# Varying a minibinder against an Enteroscipio rubneri histidine kinase

The target is a histidine kinase from Enteroscipio rubneri, possibly a single domain of it.

Target sequence: MELYERLAIKFLDDRHVEALLRRIEAGDSEAAYREAHSLKGVAGNLSFSALYRQASALSDALCAGDLGSARALMPQLLRVYDDVVSMLEPCRQGERSSDALVRDAEQRAEDDRRHRLSSERIGA

Starting binder: MSKKEVFLESLEELLEKLEELKEKSKNSDDEDVEEEFEELKSEYLEKISEYFGGDEKKIAALAAFSERQDDIEFLIDFVKLIIEVLKEELA

Co-folded model of the target and the binder:
């Protein structure tokens, strides 16, 4: 489970969908196919089923050289990808924000510790 | 060596075999390439099983990956990802 979440966060950090979008917009169908094929593999490996299906359809269109169909498929792929990002963003922010959340928690714990120490010393 | 370091080292060795097989497959439609790929997938599953031991949920999650491994590039990319994560954990 911990390894799975780290793999999923690493997938987001690699910016596969941004690269795919740029390749398609540039008309570079060979590079776009490679990005879509890689995205399909990672989505399948991480069990992102909806993203896997969209990446597979896009990969098939690009393999056939059909850039028109590929461009038409991109809006749905982006919607499905946004769903994955939204699902993982709390884990990603928790991990990156672990330093920020740890700093906030340390600050709050220090404030609480001062408050608690005052209460304990006063003891009623 | 730690169990995690042994696992990392064995995955690096597996990655080398996979990359060599990928290169071989570019130049050959050899039936032996397909058989060797199935053997390397079995090595992957064995290494996963050895590392996670009795953690059936983790083994099942990563083993389900092999049902979608009809392309050597998918396994190569995933093994590379695991290696990167393990190296970060050991750093």
């Amino acid at each position: 489970m911990e390894l799975y979440e780290r793999l999923a966060i690493k997938f987001l950090d690699d910016r596969h969908v941004e690269a795919l979008l740029r390749r398609i917009e540039a008309g570079d169908s060979e590079a776009a196919y490679r990005e879509a094929h890689s995205l399909k593999g990672v989505a399948g490996n991480l069990s992102f089923s909806a993203l896997y299906r969209q990446a597979s359809a896009l990969s098939d269109a690009l393999c056939a050289g059909d850039l028109g169909s590929a461009r038409a498929l991109m809006p749905q792929l982006l919607r499905v990808y946004d769903d994955v990002v939204s699902m993982l963003e709390p884990c990603r922010q928790g991990e990156r924000s672990s330093d920020a959340l740890v700093r906030d928690a340390e600050q709050r714990a220090e404030d609480d510790r001062r408050h608690r120490l005052s209460s304990e010393r006063i003891g009623a | 060596m730690s169990k995690k370091e042994v696992f990392l080292e064995s995955l690096e060795e597996l990655l080398e075999k996979l990359e060599e097989l990928k290169e071989k497959s570019k130049n050959s439609d050899d039936e032996d390439v397909e058989e060797e790929f199935e053997e390397l997938k079995s090595e992957y599953l064995e290494k996963i099983s050895e590392y996670f031991g009795g953690d059936e949920k983790k083994i099942a999650a990563l083993a389900a990956f092999s049902e979608r491994q009809d392309d050597i590039e998918f396994l190569i990319d995933f093994v590379k990802l695991i290696i990167e994560v393990l190296k970060e954990e050991l750093a």

All structures and binding effects here are computer predictions, not measurements.

## Along the binder's fourth helix

The first variant, p.Phe74His, gives a large predicted gain. The binder's Phe74 lies against target His37, Lys40 and Gly41. Histidine keeps those contacts and adds hydrogen bonds to the side chain and backbone of target His37, while its own backbone bonds to target Asn45. A ring with polar atoms probably suits this partly polar patch. The variant becomes the working design.

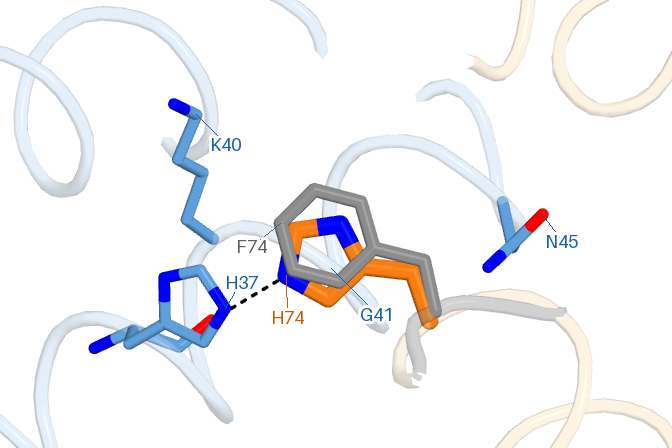
Position 74 with p.Phe74His (old side chain gray, new orange) beside target His37, Lys40, Gly41 and Asn45 (blue), with the old binder laid onto the new pose. Dashes in these pictures mark polar contacts in a single prediction; the text counts only contacts that most of the models share.

With p.Phe78Leu, the design is expected to be a much weaker binder. Phe78 covers target Leu7, Asn45 and Leu46, whereas the leucine variant cannot be placed reliably on the target. Hydrophobicity alone seems insufficient here, and Phe78 stays.

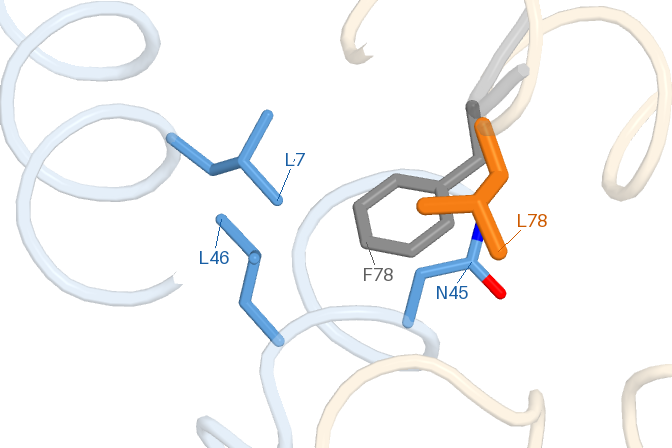
The p.Phe78Leu site with target Leu7, Asn45 and Leu46.

Next, p.Glu89Met underperforms badly in silico and is dropped. Methionine gives up a salt bridge to target Arg6 but still touches that residue and reaches target Leu3. Elsewhere, binder Tyr51 and Leu86 meet target Leu3 while binder Leu62 leaves it. With several contacts shifting, the salt bridge cannot be singled out as the cause.

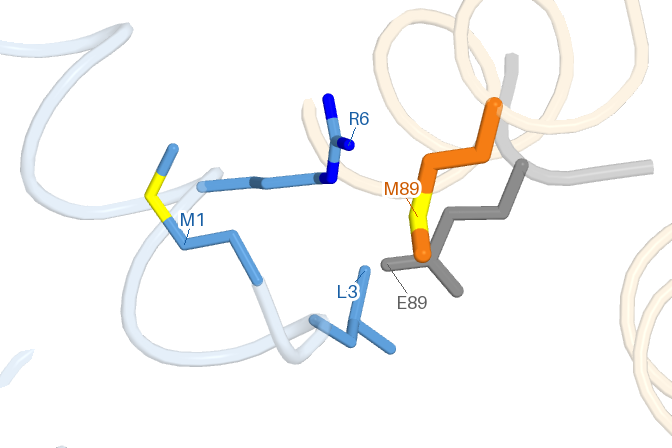
The p.Glu89Met site with target Met1, Leu3 and Arg6.

The mutation p.Val85Glu brings a large predicted loss and is discarded. Val85 nestles among target Leu3, Arg6, Leu7 and Lys10, and glutamate leaves no trustworthy binding arrangement. Despite the positive residues nearby, crowding a charge against the leucines is probably costly.

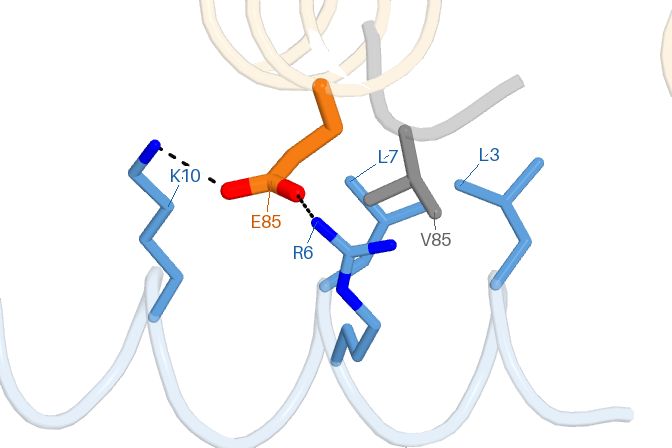
The p.Val85Glu site with target Leu3, Arg6, Leu7 and Lys10.

Variant p.Phe78Thr is expected to bind far more weakly, and it too lacks a dependable modelled complex. Small, polar threonine presumably cannot replace the ring's broad contact with target Leu7, Asn45 and Leu46. The working design is unchanged.

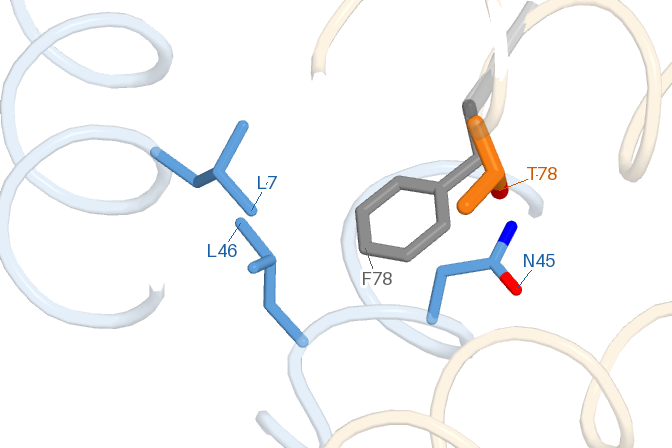
The p.Phe78Thr variant laid onto the earlier design's pose, with target Leu7, Asn45 and Leu46.

## Facing the target's N-terminal residues

For p.Lys58Ala, the prediction is a large loss. Lys58, in the binder's third helix, forms a salt bridge with target Glu2, while alanine touches target Met1 instead. Nearby contacts rearrange, and binder Leu62 loses target Leu3. Alanine may simply offer too little side chain, so it is set aside.

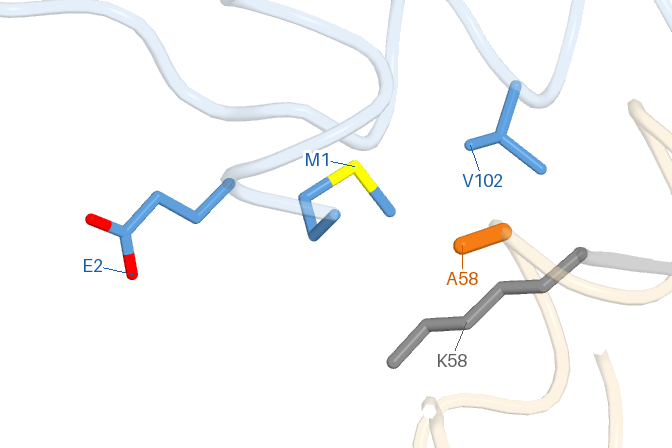
The p.Lys58Ala site with target Met1, Glu2 and Val102.

Back in the fourth helix, p.Glu88Pro underperforms in silico and is not kept. Glu88 pairs with target Lys10, but proline makes no lasting contact. Proline also lacks the backbone hydrogen that helices use for bonding, so local strain may contribute.

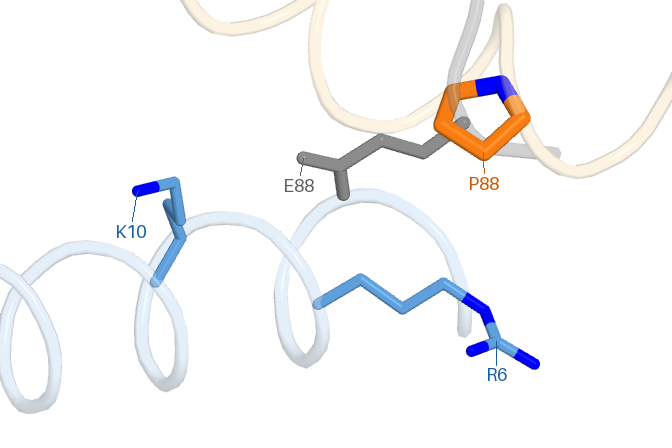
The p.Glu88Pro site with target Arg6 and Lys10.

The variant p.Leu81Met is expected to be a stronger binder. Leucine touches target Leu7 and Lys10, and the longer, flexible methionine also reaches target Phe11 and Val42. Fuller hydrophobic packing likely outweighs the contacts that binder Val85 and Glu88 lose with target Lys10. Met81 joins His74 in the working design.

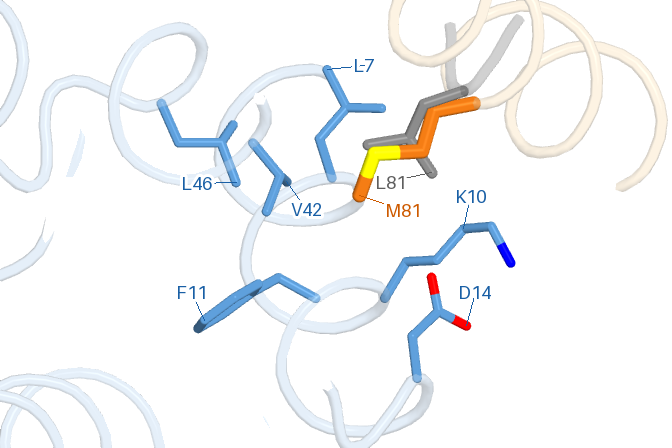
The p.Leu81Met site with target Leu7, Lys10, Phe11, Asp14, Val42 and Leu46.

On this background, p.Val85Glu again produces a large predicted loss and is rejected. Valine's contacts with target Leu3, Arg6 and Leu7 give way to an uncertain placement of the binder. Met81, one helical turn away, does not appear to make the charge tolerable.

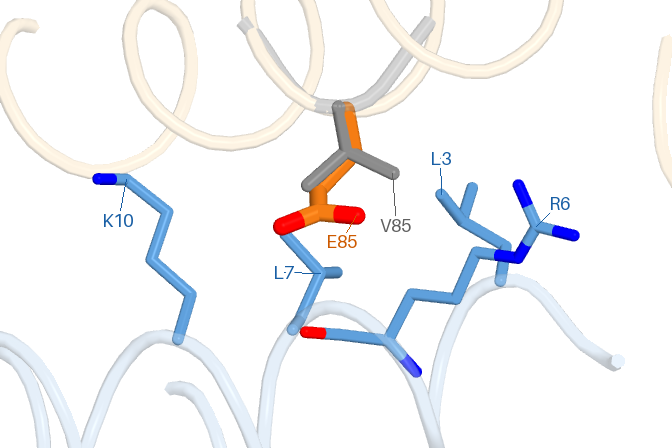
The p.Val85Glu variant laid onto the earlier design's pose, with target Leu3, Arg6, Leu7 and Lys10.

## The binder's third helix and the adjoining loop

The pair p.Lys58His + p.Ala60Thr outperforms the working design in silico. Position 58 trades its salt bridge with target Glu2 for contact with target Val102, and threonine rests against target Glu106, which alanine only grazes. Binder Lys57 gains a salt bridge to target Asp99, and binder Gln69 a hydrogen bond to target Asn45, although binder Phe78 loses target Leu7. Closer engagement of the target's helix around Val102 may explain the gain, but neither mutation can be credited alone. Both are carried forward.

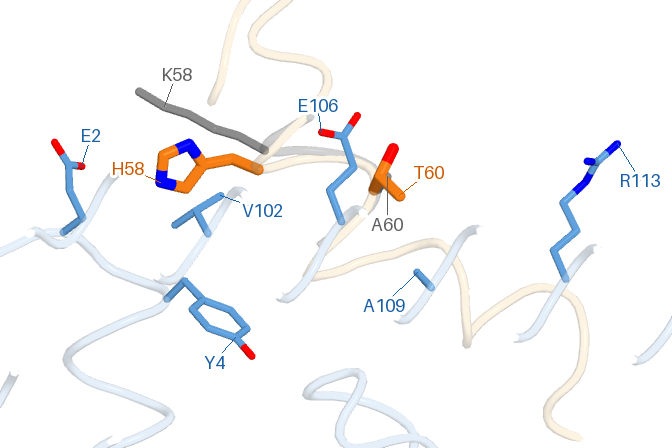
The p.Lys58His + p.Ala60Thr sites with target Glu2, Tyr4, Val102, Glu106, Ala109 and Arg113.

In the loop, p.Gln69Phe is expected to be a weaker binder. Phenylalanine still touches target Asn45 but cannot form glutamine's hydrogen bond. That amide seems to prefer a polar partner here, and Gln69 remains.

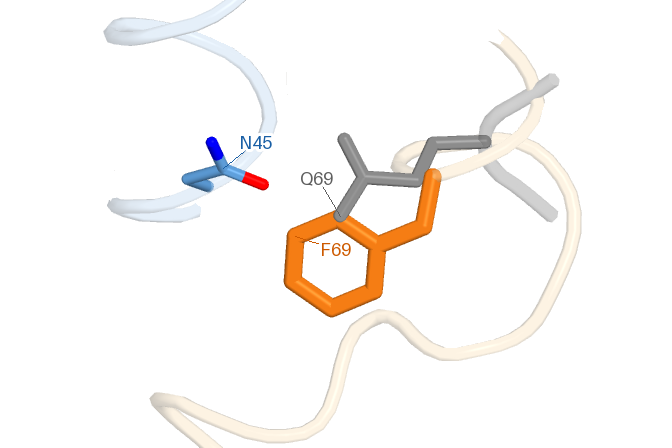
The p.Gln69Phe site with target Asn45.

Combining p.Lys57Arg + p.Glu89Met leaves predicted binding about the same. Arginine shifts the salt bridge from target Asp99 to Glu106 and comes close to the like charge of target Arg103. Methionine exchanges the salt bridge with target Arg6 for added contact with target Leu3. These trades may cancel or each matter little, and neither is adopted.

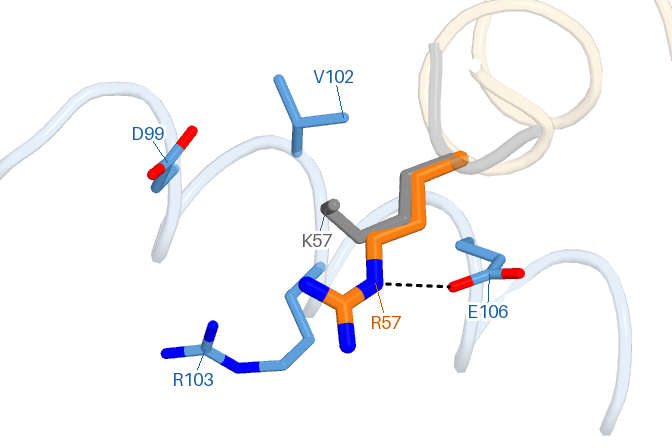
The p.Lys57Arg site with target Asp99, Val102, Arg103 and Glu106.

## Around target Leu3, Arg6 and Leu7

A large predicted loss follows p.Glu56Pro + p.Val85Glu, which is discarded. Position 56 only brushes target Glu106 before and after, while Glu85 occupies valine's place against target Leu3, Arg6 and Leu7. Binder Lys57 loses its salt bridge to target Asp99. Glu85 is the likely liability, given its results alone, though proline could also disturb the third helix.

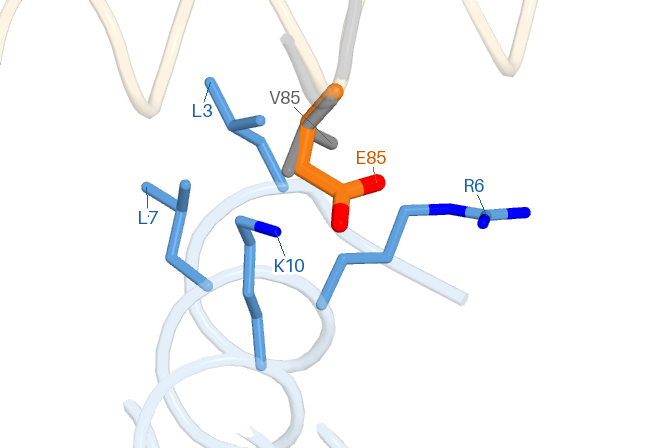
The p.Val85Glu site with target Leu3, Arg6, Leu7 and Lys10.

Applied to the current working design, p.Phe78Leu underperforms by a wide margin in silico. Leucine retains target Asn45 but misses Leu46, and binder Phe65, His74 and Met81 lose target Asn45, Lys40 and Phe11, respectively. The ring may help seat its neighbors, and it stays.

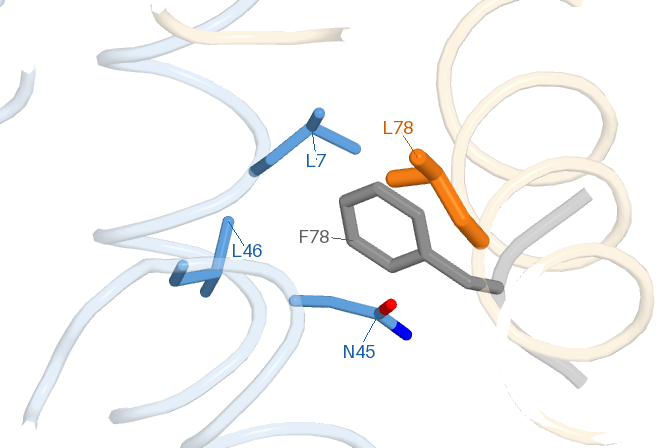
The p.Phe78Leu site with target Leu7, Asn45 and Leu46.

The variant p.Phe78Leu + p.Glu84Asp is expected to be a far weaker binder and is not retained. Leu78 again misses target Leu46, and the shorter Asp84 scarcely reaches target Lys10, losing glutamate's salt bridge. Since Leu78 alone causes a large predicted loss, aspartate's share is unknown.

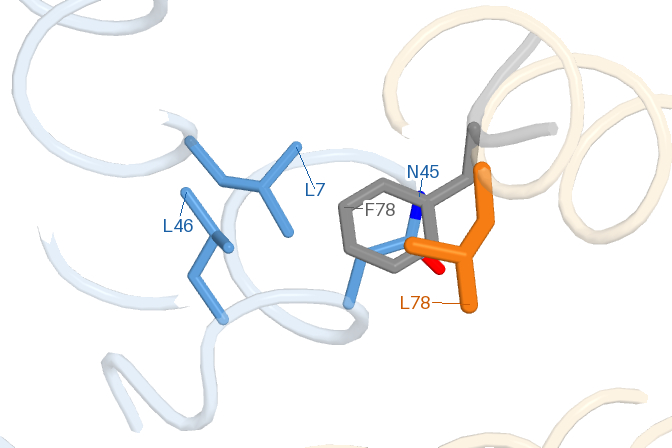
The p.Phe78Leu site in the double variant, with target Leu7, Asn45 and Leu46.

By itself, p.Glu89Met now makes no appreciable predicted difference, so Glu89 stays. Methionine lies against target Arg6 without the salt bridge, and other contacts hold. That bridge appears dispensable here, suggesting that the mutation's earlier cost depended on the surrounding design.

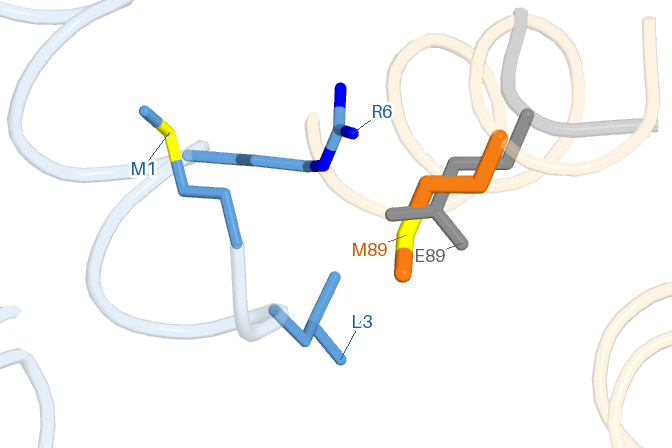
The p.Glu89Met site with target Met1, Leu3 and Arg6.

With p.Leu62Tyr + p.Gln69Thr comes a large predicted loss, and both are dropped. Leucine touches target Tyr4, whereas tyrosine also reaches target Leu3 and Leu7 and hydrogen-bonds to the target's Tyr4 backbone. However, threonine loses the bond to target Asn45, and binder Phe52, Ala61 and Arg68 lose target Leu3, Tyr4 and Asp112, respectively. Tyrosine's bulk, threonine's short reach or both could be responsible.

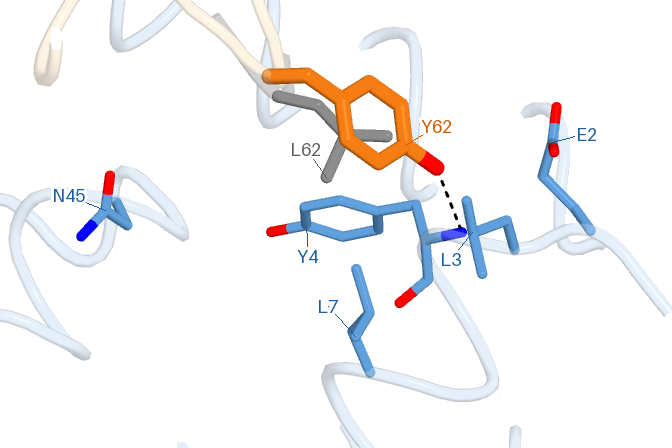
The p.Leu62Tyr site with target Glu2, Leu3, Tyr4, Leu7 and Asn45.

The pair p.Glu84Tyr + p.Glu89Ala performs on a par with the working design in silico and is not adopted. Tyr84 still touches target Lys10, and Ala89 target Arg6, but both salt bridges disappear. Binder Phe78 regains target Leu7, while binder Val85 swaps target Leu3 for Lys10. Packing may compensate, or these charge pairs may contribute little.

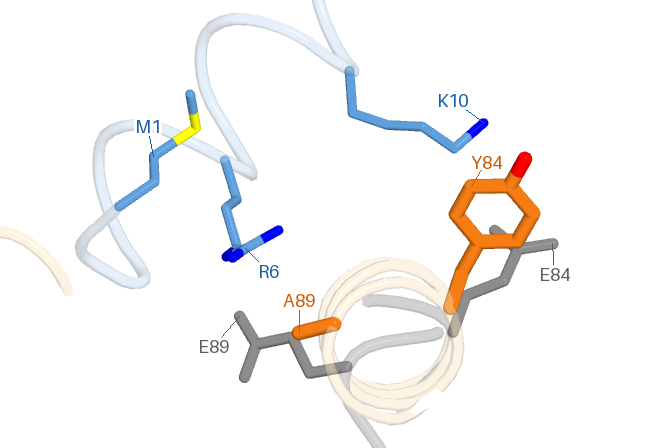
The p.Glu84Tyr + p.Glu89Ala sites with target Met1, Arg6 and Lys10.

## What the predictions favor at this interface

The best design overall carries p.Lys58His + p.Ala60Thr + p.Phe74His + p.Leu81Met. It has a confidently modelled interface and is expected to be a much stronger binder than the starting sequence.

Final binder: MSKKEVFLESLEELLEKLEELKEKSKNSDDEDVEEEFEELKSEYLEKISEYFGGDEKHITALAAFSERQDDIEHLIDFVKMIIEVLKEELA

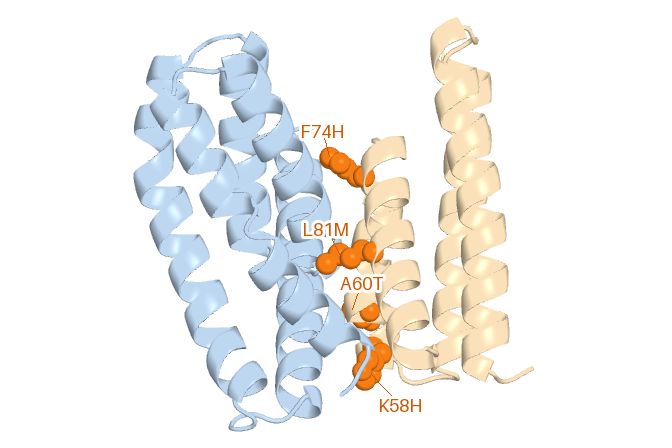
The final complex, with the target pale blue, the binder pale orange and side chains that differ from the start as orange spheres.

The predictions favor a fourth helix built around the binder's positions 74, 78, 81 and 85. Histidine at 74 supplies a hydrogen-bonding ring for target His37, and phenylalanine at 78 covers target Asn45 and Leu46. Flexible methionine at 81 reaches target Phe11 and Val42, while nonpolar valine at 85 fits against target Leu3 and Leu7.

Beyond that helix, the models favor binder His58 and Thr60 together, facing target Val102 and Glu106, and binder Gln69 as a polar partner for target Asn45. The salt bridges from binder positions 84 and 89 look replaceable in the final design.

The predictions argue against leucine or threonine at binder position 78, glutamate at 85, alanine at 58, proline at 88, phenylalanine at 69, and Tyr62 combined with Thr69. Overall, they favor well-filled hydrophobic sites and matched hydrogen bonds over a greater number of charge pairs.